Redesigning a minibinder for prefoldin subunit alpha

The target is prefoldin subunit alpha from Hadesarchaea archaeon.

Target sequence: MPELTEKEREELEKSLLELNRGRVLMEAMREQMALLSTTLSELSSTIETIKKLKELPEGTEILTPIGSGSFVRAKLMPLEKILTGVGAEVVIERTPEEALKFLEEKSAEVGRAVQRLQSEMANLQQKMEDLRPQIEKLLSKVKEK

Starting binder: MKEFLIRLLEILERDAEENGEAYEREMERLERLLSRSGGDDSEEARMIRQMMQLMEREMEAWNRIMRDIIELLREIIEEEEEEEEEEERR

Predicted complex (target, then binder):
Amino acid sequence: MPELTEKEREELEKSLLELNRGRVLMEAMREQMALLSTTLSELSSTIETIKKLKELPEGTEILTPIGSGSFVRAKLMPLEKILTGVGAEVVIERTPEEALKFLEEKSAEVGRAVQRLQSEMANLQQKMEDLRPQIEKLLSKVKEK
Amino acid sequence: MKEFLIRLLEILERDAEENGEAYEREMERLERLLSRSGGDDSEEARMIRQMMQLMEREMEAWNRIMRDIIELLREIIEEEEEEEEEEERR
């Protein structure tokens, strides 16, 4: 069998390693995409809940979870203010309209993060596509003799 | 050279298997979120479907690249083994 020069062998190994590193990074980006989708689902659920609560009469009986599949009955107070967590163990009081605006802005932030991630994944995919012919060229030399 | 190529092939095949398993887990998560969304027409459902389509296209492109390289490596290794067997019969 024909052998690659030492420089060609190093180039082949480096290119295959770079391809593998690109694959690992792509996997991490896919995981980040999936996590962003979970955040979007939570925001969407909260937004819908607030909208539905606004339609309910005051004093409507609701079920409040207390953990482990258990609930207590509660009566809905007037929906003038909603307490919203904003990170760092801080909760802010907001009107339902302010809470919806805040949550919709966070949802738009998630959408922009998804778009940036899509662009990064496309760039990485192009880099990996560029590596393929280099690897194939070197491997074809080994196959020829 | 044969041992070098065999080691590279093993790395690539292991990596391809791990990538496939990760992809399946990620898609199952998205499928569950899609089934729990409020409706087929919701903005949430539409965005999740777009994410799934992107991930599917990315996985197909990656698999095509890796399959081509892995197949070429296998062919080279098999040819070296056949040459070794012919020399041993001599």

Every structure and every effect on binding here is computed, not measured.

The first trial makes the change E44→D on the binder's second helix, where glutamate touches target S41 and S44 and hydrogen-bonds to S41. Predicted binding is impaired, so the starting design remains the current lead. Aspartate bonds to target S44 instead, probably because it is one carbon too short for the original arrangement.

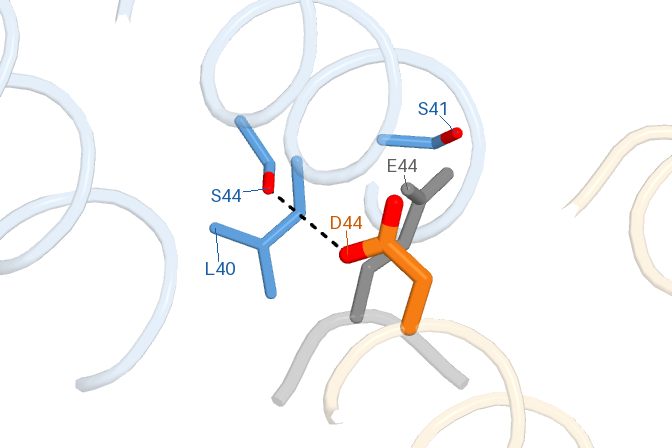
E44→D beside target L40, S41 and S44, with the old side chain gray, the new one orange and target residues blue. Each close-up shows one of several predicted models, with close polar atoms joined by dashes; the description keeps to bonds found in a majority of the models.

E44→K puts a positive charge beside the same serines. This variant's modelled binding trails the current lead's. Lysine touches target S41 without the hydrogen bond, and binder E26 loses its salt bridge to target R30. Glutamate's particular combination of reach and chemistry seems to matter.

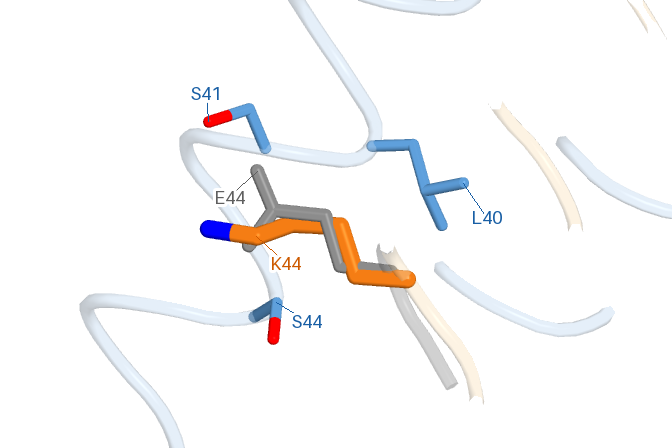
E44→K beside target L40, S41 and S44.

Next come F4→R, L54→I and M66→F. The phenylalanine touches target R9 and E13, the leucine Q118 and M121, and the methionine L19. The prediction is an improvement, and all three carry forward. Binder I54 adds target M33 and binder F66 adds target R23, while the new arginine only grazes target E13. Fuller packing may explain the gain, though no single change can take the credit.

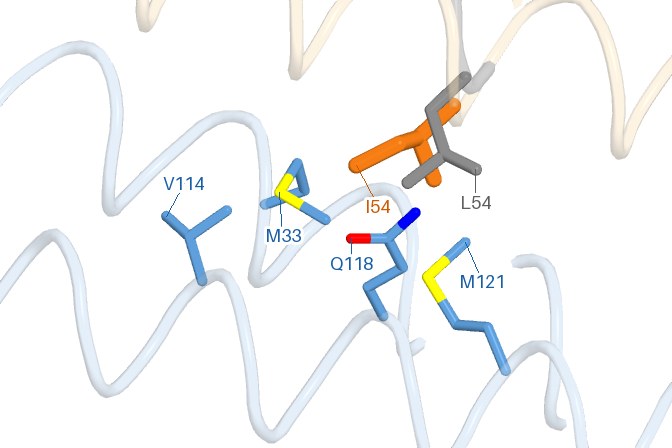
L54→I among target M33, V114, Q118 and M121.

L33→F, E58→L and E75→G replace a leucine against target S41 and glutamates salt-bridged to target R30 and K143. Swap them in and the design is expected to bind much like the current lead, which stays. Both bridges vanish, but the phenylalanine adds target S44 and binder R29 gains hydrogen bonds, perhaps in compensation.

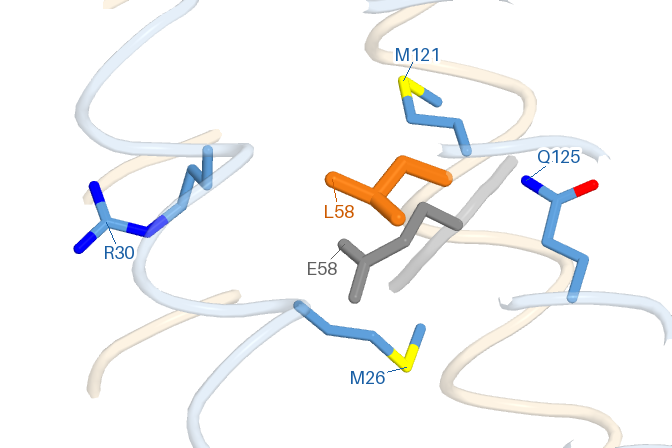
E58→L among target M26, R30, M121 and Q125.

L8→N, L12→H and Y23→E alter the binder's first helix. The first leucine rests on target L16, the second brushes target R23, and the tyrosine has no regular partner. Given these changes, the model expects diminished binding. Histidine hydrogen-bonds to target R23, but that may not repay the loss of so much hydrophobic surface.

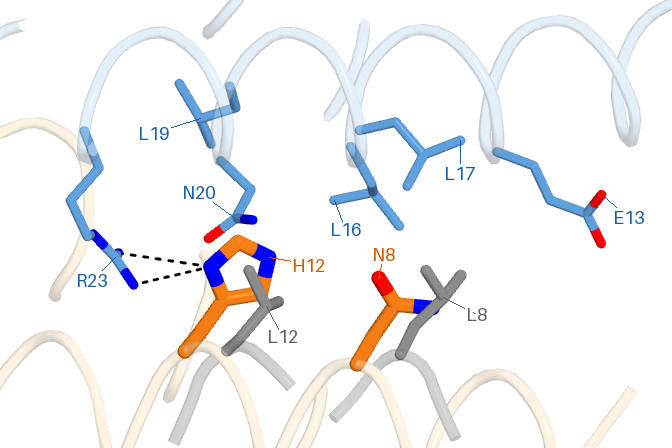
L12→H and L8→N near target L16, N20 and R23.

Q50→E adds a charge where glutamine skims target Q115 and Q118. Computed binding is essentially unchanged, and the change is dropped. Glutamate hydrogen-bonds to target Q115, which may simply replace a bond to water.

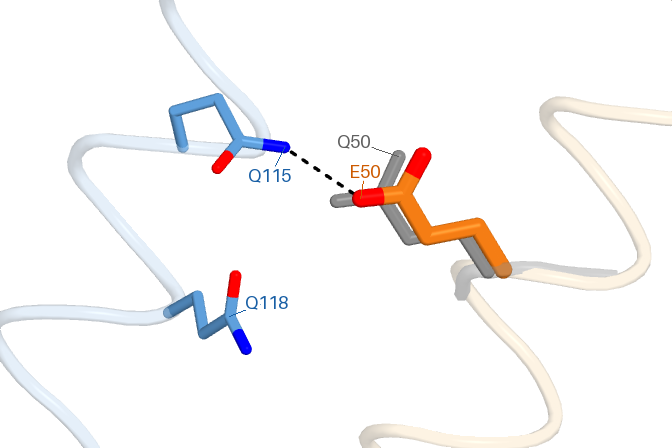
Q50→E beside target Q115 and Q118.

I65→K replaces an isoleucine lying against target E129 and R132. Predicted binding resembles that of the current lead, which is retained. Lysine forms a salt bridge with target E129, possibly offset by packing lost at binder L72 and L73.

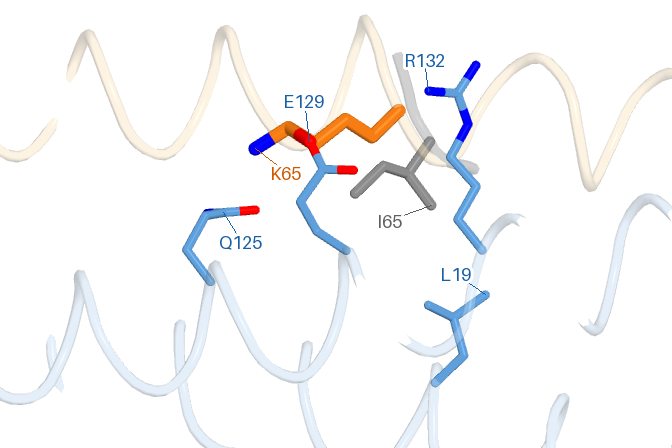
I65→K near target L19, Q125, E129 and R132.

N19→D changes an asparagine that hydrogen-bonds to target R30. The model's verdict is an improvement, making this the current lead. Aspartate forms salt bridges with both target R23 and R30. A negative charge between two arginines, with little change in size, apparently outweighs repulsion from nearby target E27.

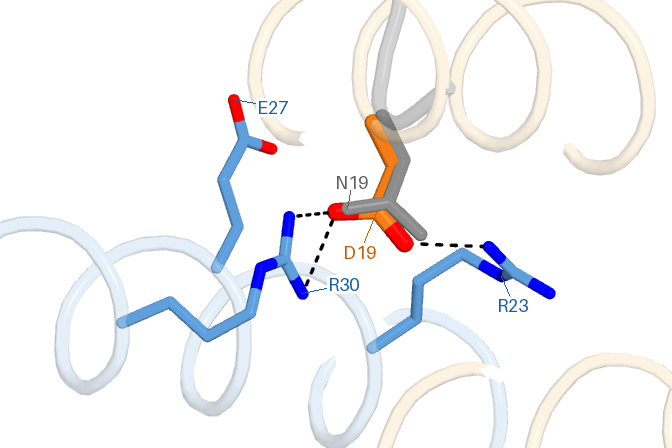
N19→D among target R23, E27 and R30.

L33→A trims a leucine touching target S37 and S41. With alanine in place, modelled binding ends up about level, so leucine stays. Only a faint contact with target S41 remains, suggesting that packing against these small polar residues contributes little.

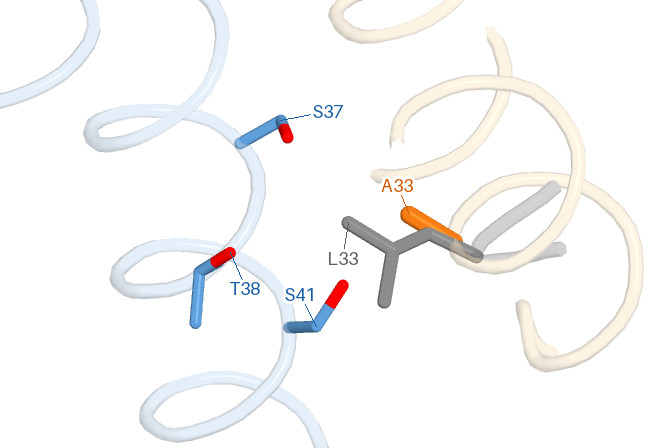
L33→A near target S37, T38 and S41.

G38→P, A61→G and I76→V change a loop glycine with no lasting contact, an alanine on target Q125, and an isoleucine on target L139, V142 and K143. The model expects roughly unaltered binding, and none is kept. The new glycine hardly reaches target Q125, but valine retains all of isoleucine's partners, which may explain the tolerance.

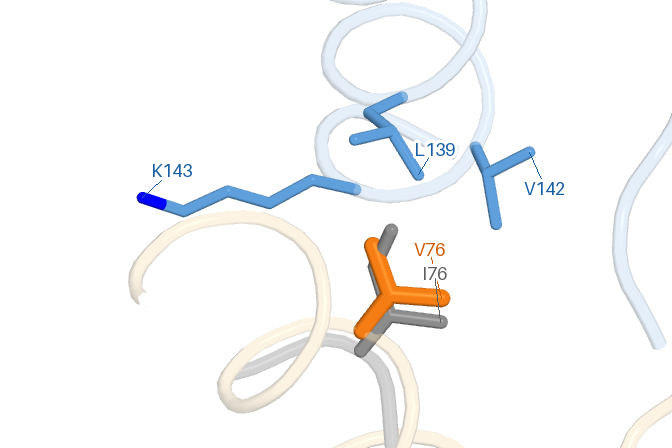
I76→V against target L139, V142 and K143.

G38→P and A61→G return alongside M55→V, at a methionine touching target R30 and M33. This variant is predicted to be impaired. Valine scarcely reaches either partner, and binder D19 and Y23 each lose an interaction with target R30. Since the other two changes were tolerated in the previous combination, the shorter side chain is the likely, though unproven, cause.

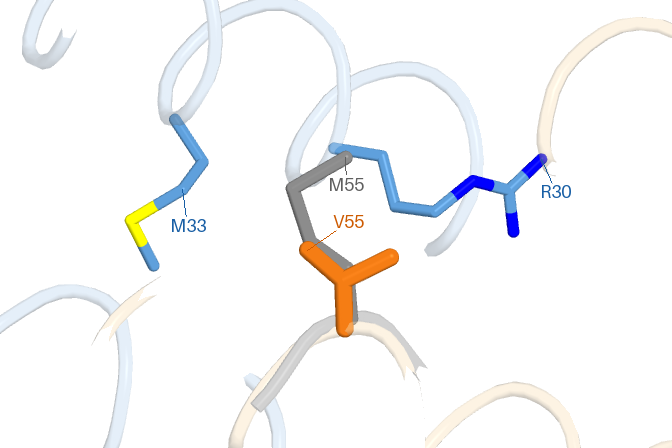
M55→V beside target R30 and M33.

R36→G removes a side chain that grazes target S41. Computed binding is close to that of the current lead, which stands. Glycine makes no persistent contact, but there was probably little to lose.

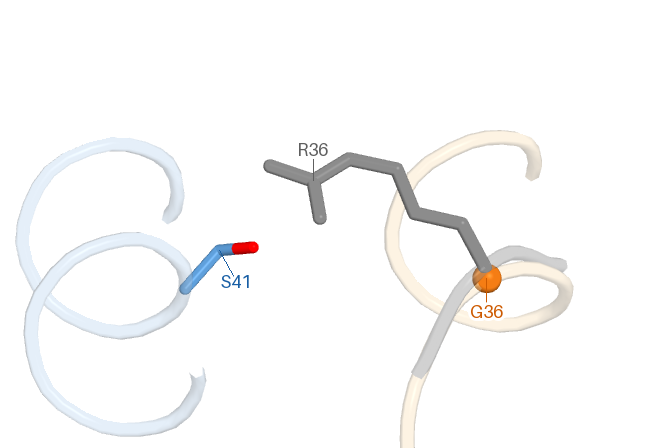
R36→G near target S41.

R4→K, L33→I and E44→G come together. The arginine pairs with target E13, the leucine meets target S37 and S41, and the glutamate sits on target L40, S41 and S44. The forecast is an impairment. Lysine preserves the salt bridge, isoleucine shifts to target T38, and glycine loses the hydrogen bond to target S41. That loss echoes the earlier trials at binder position 44, although it is not isolated here.

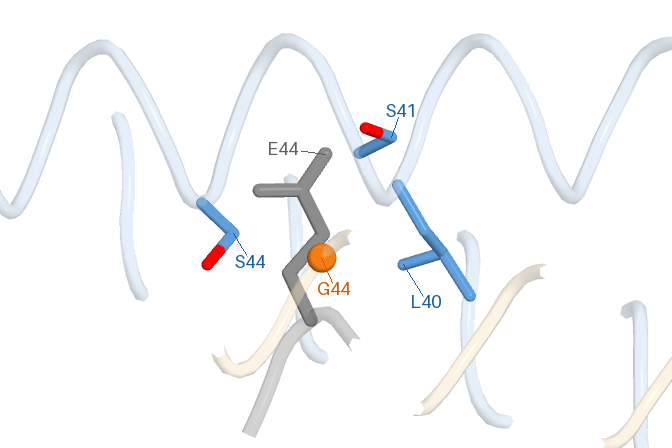
E44→G beside target L40, S41 and S44.

E44→Q, M55→A and I69→P alter that same glutamate, the methionine on target R30 and M33, and an isoleucine on target I135. Swap these in and the result is a far weaker predicted binder. Glutamine lacks the bond to target S41, alanine has no stable contact, and proline only brushes the target. Proline also lacks the backbone hydrogen a helix needs, so it may compound these losses by distorting the second helix.

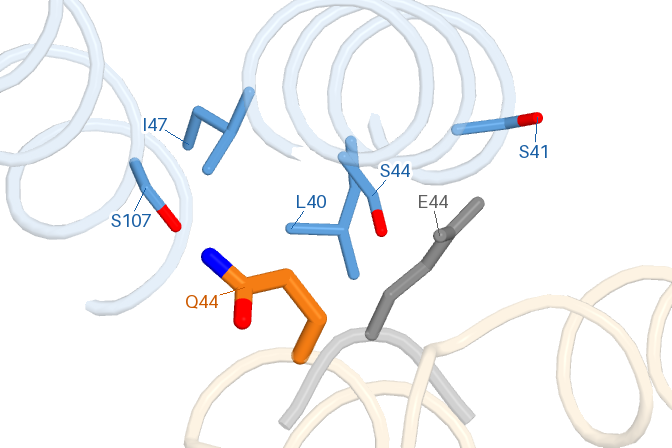
E44→Q near target L40, S41, S44 and S107.

S37→A takes the hydroxyl off a serine in the binder's loop that has no consistent partner on the target. The model expects binding to stay about the same, and the serine is kept. Alanine finds no partner either, so the position probably matters little to the interface.

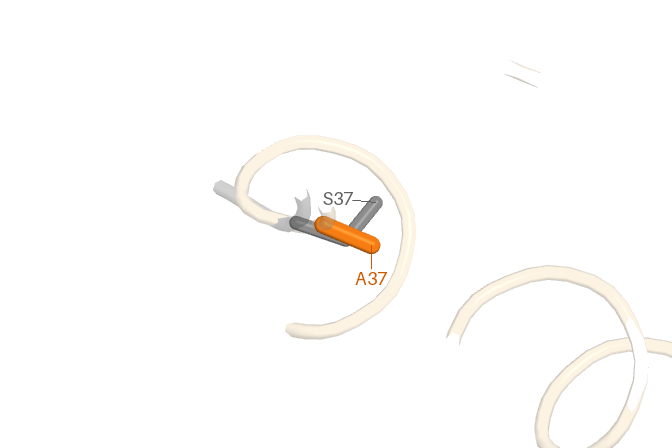
S37→A, with no target residue near enough to be drawn.

D19→A, D68→Q and I76→L replace the aspartate bridging target R23 and R30, another bridging target R132, and the isoleucine on target L139, V142 and K143. Predicted binding is impaired. Those salt bridges all disappear, though glutamine hydrogen-bonds to target R132, and leucine holds only target V142. Given the result of N19→D, losing that charge probably contributes.

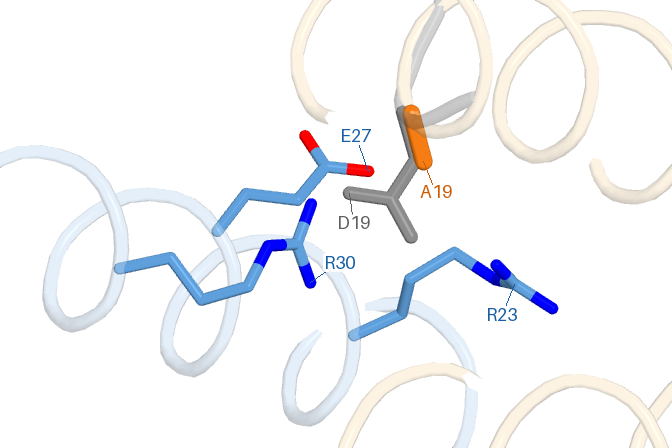
D19→A among target R23, E27 and R30.

L8→I, D15→E and W62→V change a leucine on target E13 and L17, an aspartate hydrogen-bonded to target N20, and a tryptophan against target L19, R23 and M128. Modelled binding surpasses that of the current lead, and all three carry forward. Isoleucine meets target E13 and L16, glutamate reaches target N20, R23 and V24, and valine touches target R23 and M26. Binder N63 also gains a hydrogen bond to target R23, and binder F66 picks up target M128. Removing the bulky tryptophan may let its neighbors settle closer, but the three changes cannot be separated.

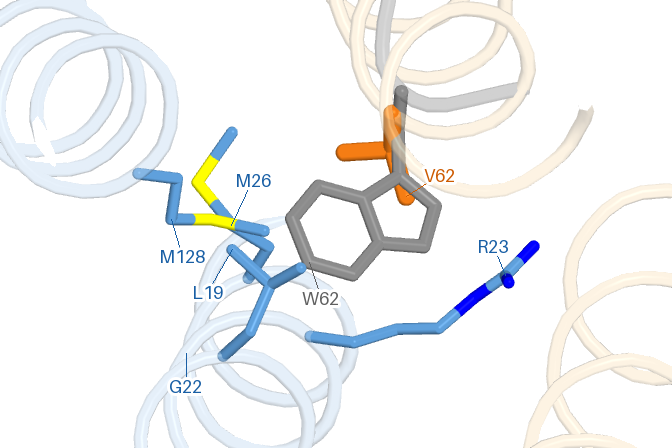
W62→V near target L19, R23, M26 and M128.

R29→Q, L33→A and L73→A replace an arginine skimming target A34, L35 and T38, the leucine on target S37 and S41, and a leucine on target L16 and L139. The prediction is a wash, and none is kept. Glutamine hydrogen-bonds to target T38 and the backbone of target A34, and the backbone of binder A33 bonds to target S41. These gains may be cancelled by losses, as binder A73 only grazes target L139 and binder I54 loses packing. Binder E44 trades its bond to target S41 for one to target S107.

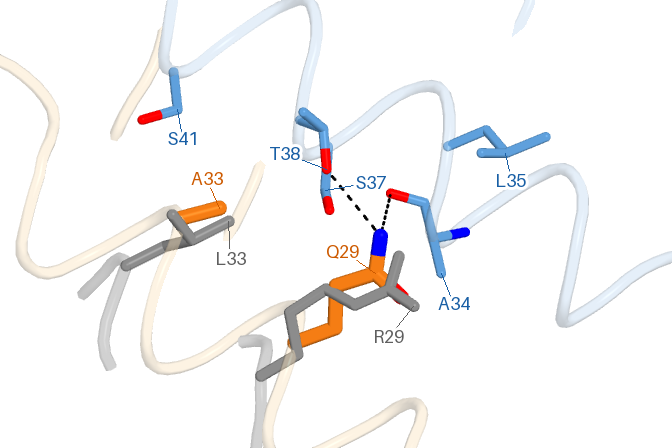
R29→Q and L33→A near target A34, L35, S37, T38 and S41.

A61→S adds a hydroxyl to the alanine resting on target Q125. Swap it in and the design is expected to bind much like the current lead, so alanine stays. Serine hydrogen-bonds to target Q125, again perhaps merely in place of water.

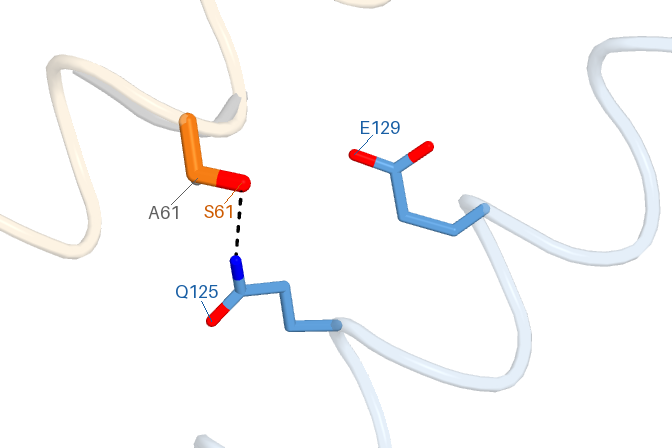
A61→S beside target Q125 and E129.

The best design overall carries F4→R, L8→I, D15→E, N19→D, L54→I, W62→V and M66→F. It is predicted to bind far better than the starting design, and its interface is modelled with confidence.

Final binder: MKERLIRILEILEREAEEDGEAYEREMERLERLLSRSGGDDSEEARMIRQMMQIMEREMEAVNRIFRDIIELLREIIEEEEEEEEEEERR

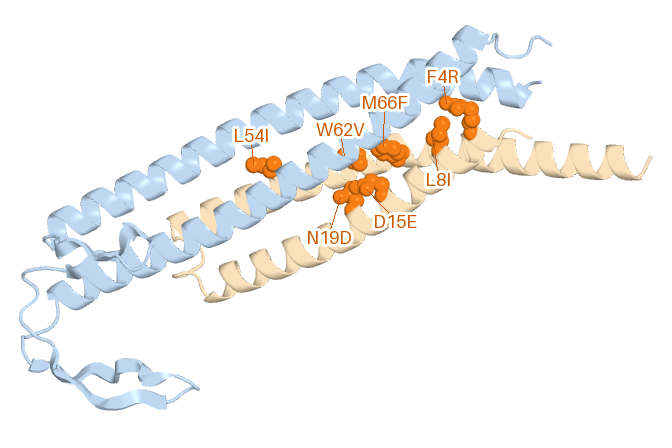
The final complex, with the target pale blue, the binder pale orange and the side chains that differ from the start as orange spheres.

The predictions favor a binder that offers negative charge to target R23 and R30. Binder D19 is the clearest case, bridging both, while binder E26 and E58 also pair with target R30. They favor glutamate at binder position 44, within hydrogen-bonding reach of target S41, and probably a long hydrophobic side chain at binder position 55. Binder M51, I54, V62, F66, I69 and I76 supply hydrophobic packing along the rest of the second helix, with I8 and L12 doing so on the first, though none of these was tested alone.

The predictions argue against replacing binder E44 and, on the evidence of combined changes, against neutralizing D19, shortening M55, making the first helix's hydrophobic residues polar or putting proline in the second helix. Extra polar contacts at binder positions 50, 61 and 65 bring no clear predicted gain, while positions 33, 36 and 37 tolerate smaller side chains.